The starting design is a helical minibinder of 91 residues, modelled against the enamine deaminase RidA from Microvirga. All structures and binding outcomes described here are computed, and none has been tested by experiment.

Target sequence: MTIVPPPLAPPLREINPPQWPSPRGYSHAMAGTGTFVFVGGQIATDDAGRVTSVGLVPQARQALRNVRTVLAEAGGTPEHIAQMTWYVLDIDHYRMLLPELGVVYREVMGSHYPAMVLVEVTGLVEPTAIVEIAATAILPAGHRYHSVPKA

Starting design: NDYLERAFNRFYRTVRGFQRLFEGSTDHDSERFLRNAAGSLRFFLMRSRQYLRQARREGYSRRLQRRIEKLIRFVFRFLQYVKREIRRVQQ

Predicted starting complex, target first:
Amino acid sequence: MTIVPPPLAPPLREINPPQWPSPRGYSHAMAGTGTFVFVGGQIATDDAGRVTSVGLVPQARQALRNVRTVLAEAGGTPEHIAQMTWYVLDIDHYRMLLPELGVVYREVMGSHYPAMVLVEVTGLVEPTAIVEIAATAILPAGHRYHSVPKA
Amino acid sequence: NDYLERAFNRFYRTVRGFQRLFEGSTDHDSERFLRNAAGSLRFFLMRSRQYLRQARREGYSRRLQRRIEKLIRFVFRFLQYVKREIRRVQQ
Repeated sequence: MTIVPPPLAPPLREINPPQWPSPRGYSHAMAGTGTFVFVGGQIATDDAGRVTSVGLVPQARQALRNVRTVLAEAGGTPEHIAQMTWYVLDIDHYRMLLPELGVVYREVMGSHYPAMVLVEVTGLVEPTAIVEIAATAILPAGHRYHSVPKA
Repeated sequence: NDYLERAFNRFYRTVRGFQRLFEGSTDHDSERFLRNAAGSLRFFLMRSRQYLRQARREGYSRRLQRRIEKLIRFVFRFLQYVKREIRRVQQ
């Protein structure tokens, strides 16, 4: 009897130059309008705020989950992410584990591939972190924000 | 004051951070955990050997070369230990 409304359509348009090779695992650009959500850099902290995951693949999984969790508090889903930036301590370590990292990405983010930056840095603030992930999302106009207090 | 030595020192801290996380983990009976750890150690071994080759090629001090050689031995033995643990949990 109750009709469940359809989920909001993602506001983003993927933009790739048509004469360039098709990107795999990312987009060259995303465009959209709405409320911007700037997800600060996430490392592999657990619910207690400690980094406990061992190795690049488990840390990337947890960091991605943390991005998804923060975005969900704003009412967003991975499809709202316009840009994502990865900071890694060793880019050759990342390259070596690309297949495993691809599986983890799909597990957490689904088949949404935003504009991507992945770069090597010489350090991260948390000494045991080896990856940090930031994102910018766009929520469409009229999108509901989660702010309901509960006991 | 040398670029390679600074890069190696950062890498060394990464390997030590990995060691601390591994030793503190409660997941040592998880095949997935052990296989992920082995992957990191294979990378660390490869990178440590690259540091040694570059240090020899570019004439870095014997002290630095011995530090790199020590890390190579540590990472190799650590990898062998993790491989044995994978076989244990598969049984």

The binder meets the target with its first two helices. On helix 1, Phe18, Leu21 and Phe22 gather around a target loop at Val54, while Arg10 rests against target Thr122. On helix 2, Phe33 joins the group around Val54, Asn36 lies against target Pro58, and Arg32 sits near the like charge of target Arg61. Further along, binder Phe43 covers target Asp90, Asp92, His93 and Met96, and binder Arg47 forms salt bridges with both aspartates.

## Mutant 1: Leu21Ser, Ser40Tyr, Arg42Val

With Leu21Ser, Ser40Tyr and Arg42Val, the binder is predicted to hold the target far more loosely than the starting design does. Binder Leu21 originally lies against target Val51, Val54 and Thr128, Ser40 grazes target Gly55, Leu56 and His93, and Arg42 has no stable contact. The mutant cannot be placed reliably on the target. Lost nonpolar contact at position 21 and crowding at position 40 are both plausible causes, but their effects cannot be separated.

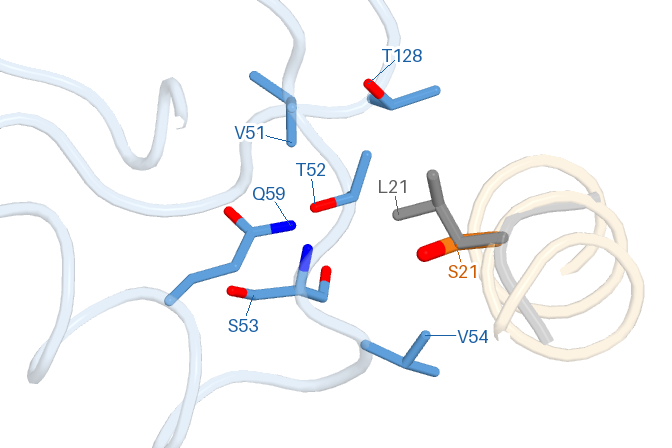
Leu21Ser, laid onto the earlier design's pose, with the old side chain in gray, the new one in orange and target residues including Val51, Val54 and Thr128 in blue. Dashes in these pictures mark polar contacts in a single prediction; a bond that most other predictions lack is treated as absent in the text.

## Mutant 2: Phe22Asn

If the starting design receives Phe22Asn, it is expected to bind far less strongly. The phenylalanine on helix 1 rests against target Val54, and no dependable binding mode emerges without it. Asparagine is smaller and polar, so it probably leaves a gap in the hydrophobic group around the valine.

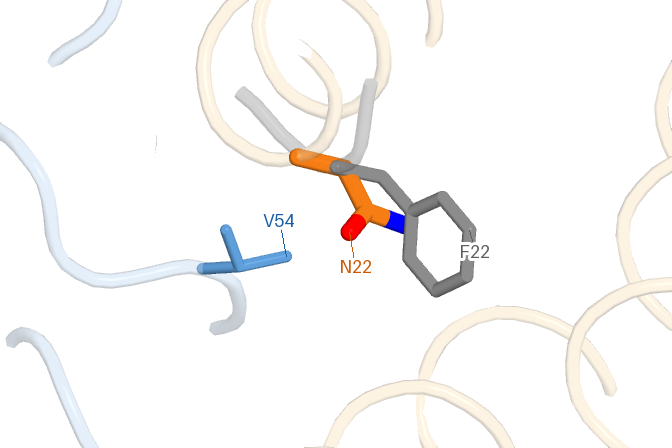
Phe22Asn beside target Val54.

## Mutant 3: Arg10Ser, Phe18Tyr, Phe44Thr

Together, Arg10Ser, Phe18Tyr and Phe44Thr appear highly detrimental to predicted binding. Beforehand, binder Arg10 contacts target Thr122, Phe18 lies over target Val54 and Gly55, and Phe44 brushes target His93. The mutant's position is too uncertain for new contacts to be read. Burying the tyrosine hydroxyl against the loop could be costly, although either shortened side chain could also be responsible. The starting design remains the best design so far.

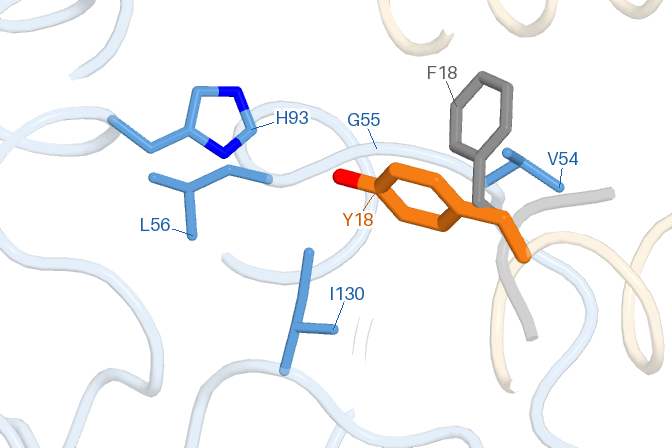
Phe18Tyr near target Val54, Gly55, Leu56, His93 and Ile130.

## Mutant 4: Asn36Glu

With Asn36Glu in place, the binder is predicted to outbind the best design so far. The asparagine on helix 2 touches target Pro58. Glutamate keeps that contact, extends to target Val57 and forms a salt bridge with target Arg61. Elsewhere, binder Leu21 exchanges target Thr128 for Thr52. The gain most likely comes from a longer, negative side chain reaching an arginine that also has the positive binder Arg32 nearby. Asn36Glu is carried forward.

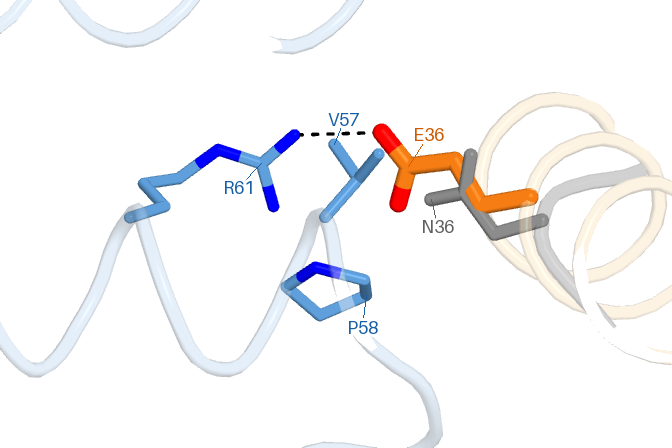
Asn36Glu with target Val57, Pro58 and Arg61.

## Mutant 5: Ser40Asp

For Ser40Asp, the prediction is much better binding. Serine, in the middle of helix 2, only skims target Gly55, Leu56 and His93. Aspartate settles against Gly55 and forms hydrogen bonds with the backbone of Leu56 and with His93. Leu56 begins a target helix, where backbone NH groups commonly lack partners, so a carboxylate is probably well suited to the spot. Ser40Asp joins Asn36Glu in the best design so far.

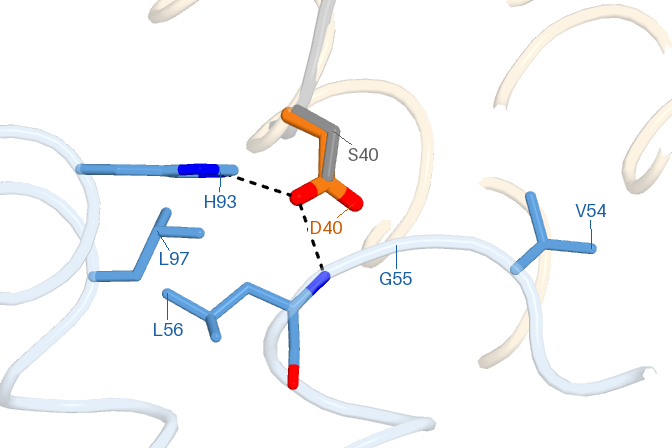
Ser40Asp among target Val54, Gly55, Leu56, His93 and Leu97.

## Mutant 6: Phe44Arg

Against the target, the Phe44Arg mutant is computed to perform worse than the best design so far. In that design, binder Phe44 sits firmly against target His93, whereas arginine makes only glancing contact with His93 and target Ile130. A flexible, charged chain seems a poor substitute for a flat ring beside the histidine, and Phe44 is kept.

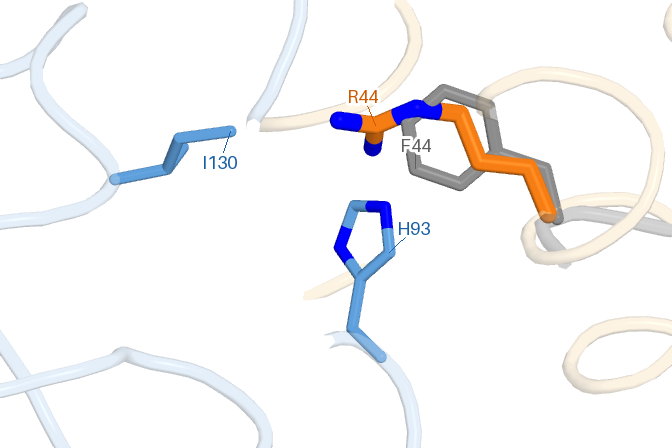
Phe44Arg near target His93 and Ile130.

## Mutant 7: Arg10Glu, Phe18Lys, Asp40Leu

Carrying Arg10Glu, Phe18Lys and Asp40Leu, the binder is modelled as binding far more loosely. The original residues supply the contact with target Thr122, the cover over target Val54 and Gly55, and the hydrogen bonds to target Leu56 and His93, respectively. No reliable complex is obtained. A leucine side chain cannot make those hydrogen bonds, and lysine brings charge to a nonpolar patch, but the loss cannot be assigned to any one mutation. None is retained.

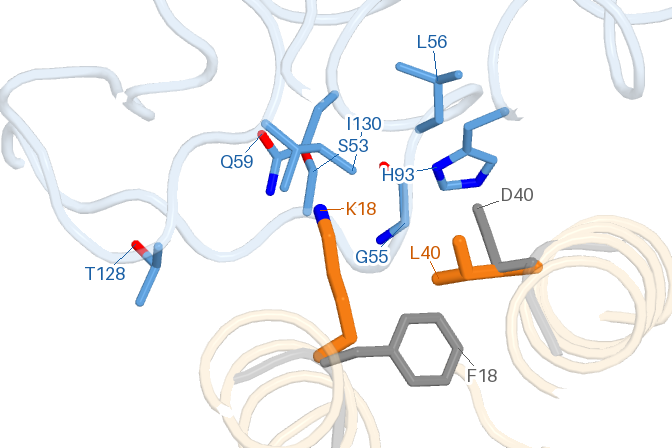
Asp40Leu and Phe18Lys, laid onto the earlier design's pose, with target residues including Gly55, Leu56, His93 and Ile130.

## Mutant 8: Leu21Ala

If Leu21Ala is introduced, the binder is expected to bind less strongly. In the best design so far, this helix 1 leucine reaches target Thr52 and Val54, while alanine reaches only Val54. The shorter side chain presumably buries less of the loop, and Leu21 stays.

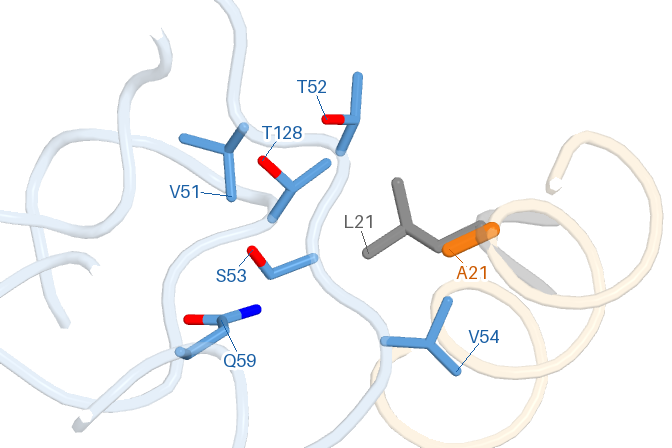
Leu21Ala beside target Val51, Thr52, Ser53, Val54, Gln59 and Thr128.

## Mutant 9: Arg10Thr

Arg10Thr appears detrimental to computed binding. The arginine on helix 1 leans on target Thr122, whereas threonine makes no lasting contact with the target. Since Arg10 forms no salt bridge across the interface, its value may lie in its reach more than its charge. It is retained.

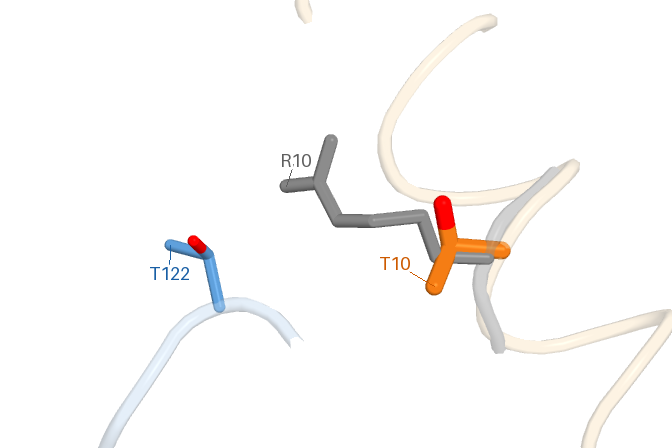
Arg10Thr near target Thr122.

## Mutant 10: Phe43Leu

With Phe43Leu in place, the binder is predicted to fall far short of the best design so far. Binder Phe43 spans target Asp90, Asp92, His93 and Met96, and the leucine mutant has no well-defined placement. Leucine is also hydrophobic, which suggests that this surface needs the breadth and flatness of the ring as well. The mutation is dropped.

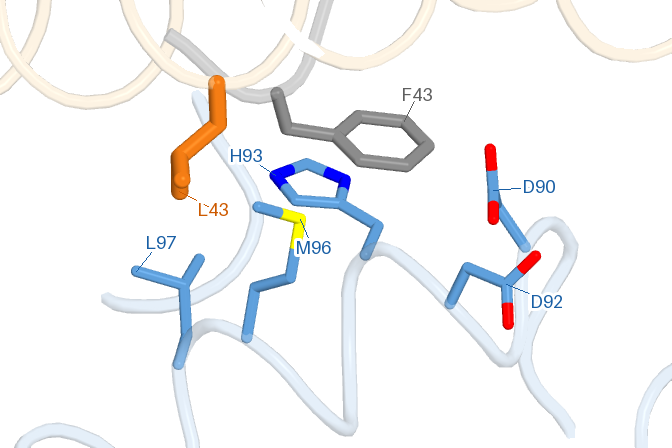
Phe43Leu with target Asp90, Asp92, His93, Met96 and Leu97.

## Mutant 11: Arg47Glu

For Arg47Glu, the computed verdict is far worse binding. The arginine on helix 2 pairs with target Asp90 and Asp92. Glutamate removes those salt bridges and sets a negative charge beside the same aspartates, most likely turning attraction into repulsion. It is not carried forward.

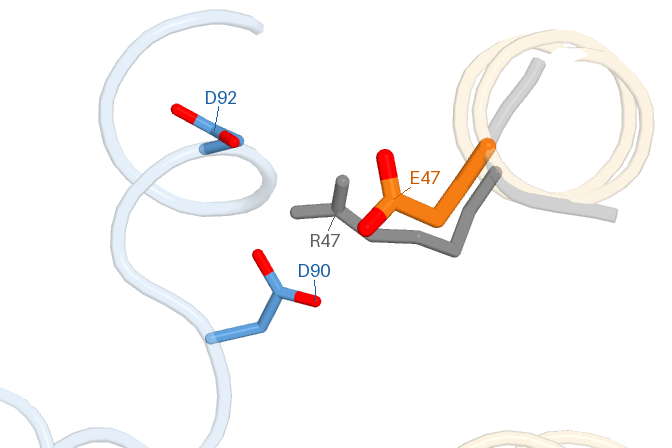
Arg47Glu opposite target Asp90 and Asp92.

## Mutant 12: Phe43Trp

Against the target, the Phe43Trp mutant is predicted to perform worse than the best design so far. Tryptophan touches target Asp90, Asp92, His93 and Met96 just as phenylalanine does, so the contacts do not explain the decline. The penalty is smaller than with leucine, consistent with a site that prefers an aromatic ring but fits the larger indole less well. Phe43 remains.

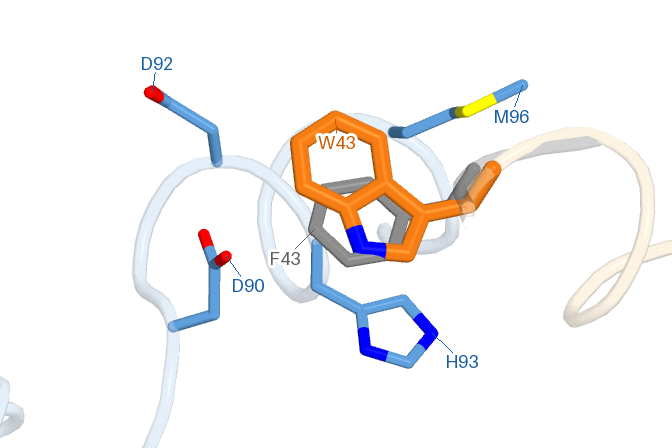
Phe43Trp with target Asp90, Asp92, His93 and Met96.

## Mutant 13: Arg20Tyr, Gly39Leu, Arg47Lys

Given Arg20Tyr, Gly39Leu and Arg47Lys, the binder is predicted to hold the target more tightly. On helix 2, Gly39 scarcely reaches target Leu97, whereas leucine lies against both Leu97 and target Glu100. Binder Lys47 preserves the salt bridges with target Asp90 and Asp92. On helix 1, Tyr20 brushes target Thr128, where Arg20 has no stable partner. Binder Leu21 also shifts from target Thr52 back to Thr128, and binder Glu36 loses contact with target Val57.

The surface newly buried by Leu39 is a plausible source of the gain, but none of these mutations is tested alone. All three enter the best design so far.

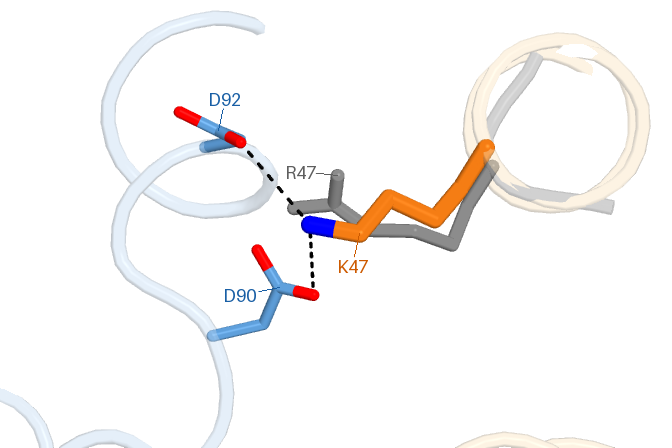
Arg47Lys opposite target Asp90 and Asp92.

## Mutant 14: Arg32Gln

If this design receives Arg32Gln, it is expected to bind about as strongly as before. Binder Arg32 now sits close to the like charge of target Arg61 but also forms a salt bridge with target Glu107. Glutamine gives up both interactions and only grazes Arg61, so the relief of repulsion may offset the lost attraction. Arg32 is kept.

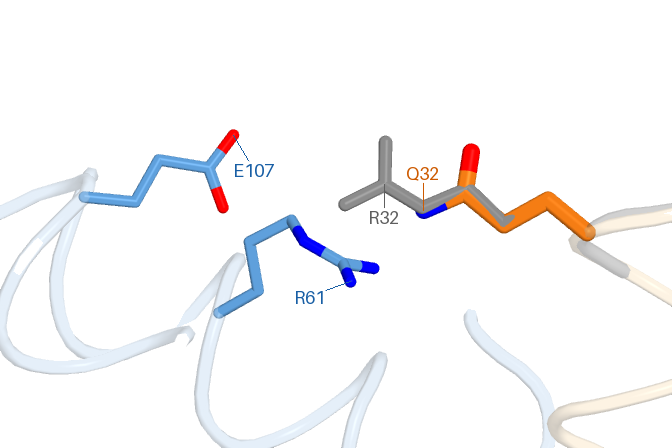
Arg32Gln near target Arg61 and Glu107.

## Mutant 15: Asp40Pro

Asp40Pro appears severely detrimental to modelled binding. Binder Asp40 rests on target Gly55 and hydrogen-bonds to the target at the Leu56 backbone and His93, and the proline mutant yields no trustworthy arrangement. Proline has no side-chain group to make those bonds and may also distort helix 2. The aspartate stays.

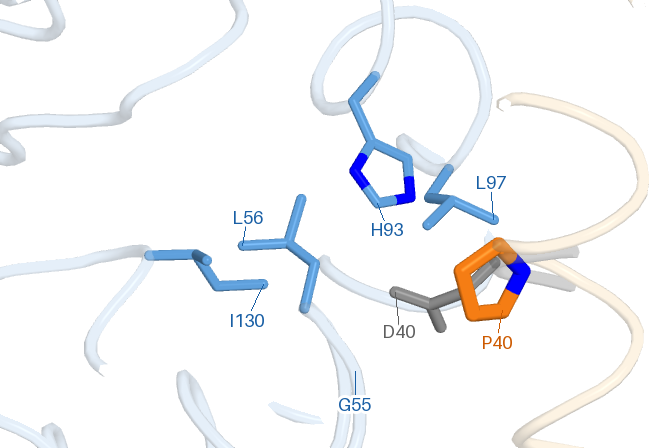
Asp40Pro among target Gly55, Leu56, His93, Leu97 and Ile130.

## Mutant 16: Leu64Phe

With Leu64Phe in place, the binder appears to match the best design so far in predicted binding. Position 64 lies on binder helix 3, and neither side chain makes sustained contact with the target, which probably explains the tolerance. Binder Glu36 regains contact with target Val57 without evident benefit, and the mutation is not adopted.

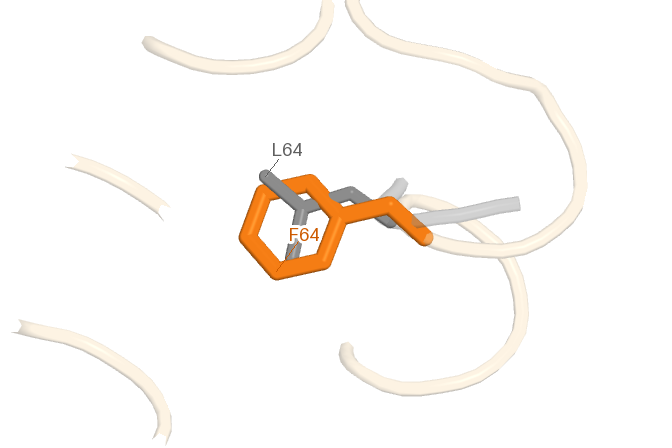
Leu64Phe, with no target residue close enough to be drawn.

## The final design and the target's preferences

The best design overall is mutant 13, which carries Arg20Tyr, Asn36Glu, Gly39Leu, Ser40Asp and Arg47Lys. It is predicted to bind far better than the starting design, and its interface is modelled with confidence.

Final design: NDYLERAFNRFYRTVRGFQYLFEGSTDHDSERFLREAALDLRFFLMKSRQYLRQARREGYSRRLQRRIEKLIRFVFRFLQYVKREIRRVQQ

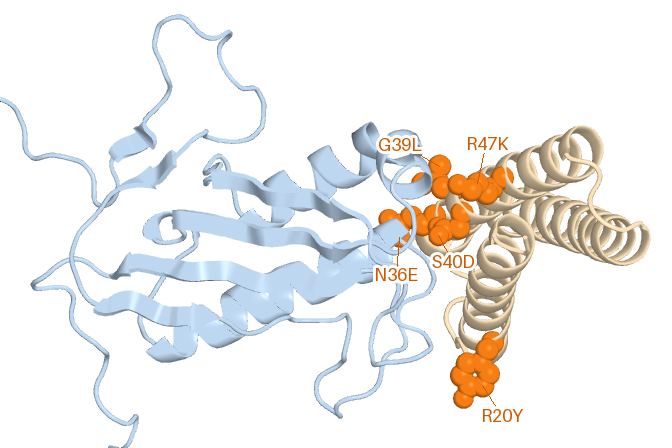
The whole final complex, with the target in pale blue, the binder in pale orange and the side chains that differ from the start as orange spheres.

The predictions favor large nonpolar side chains around target Val54, supplied by binder Phe18, Leu21, Phe22 and Phe33, with single mutations supporting this at positions 21 and 22. They also favor a long side chain at binder position 10 to reach target Thr122.

Along binder helix 2, the preferred residues are glutamate at 36 for target Arg61, aspartate at 40 for the target's Leu56 backbone and His93, and arginine or lysine at 47 for target Asp90 and Asp92. Phenylalanine is the best residue tried at both 43 and 44, next to target His93. Binder Leu39 and Met46 extend the nonpolar contact to target Leu97 and Met96, although their individual contributions are untested.

The predictions argue against small or polar replacements around target Val54, a smaller or larger side chain at binder position 43, arginine at 44, proline at 40 and a negative charge at 47.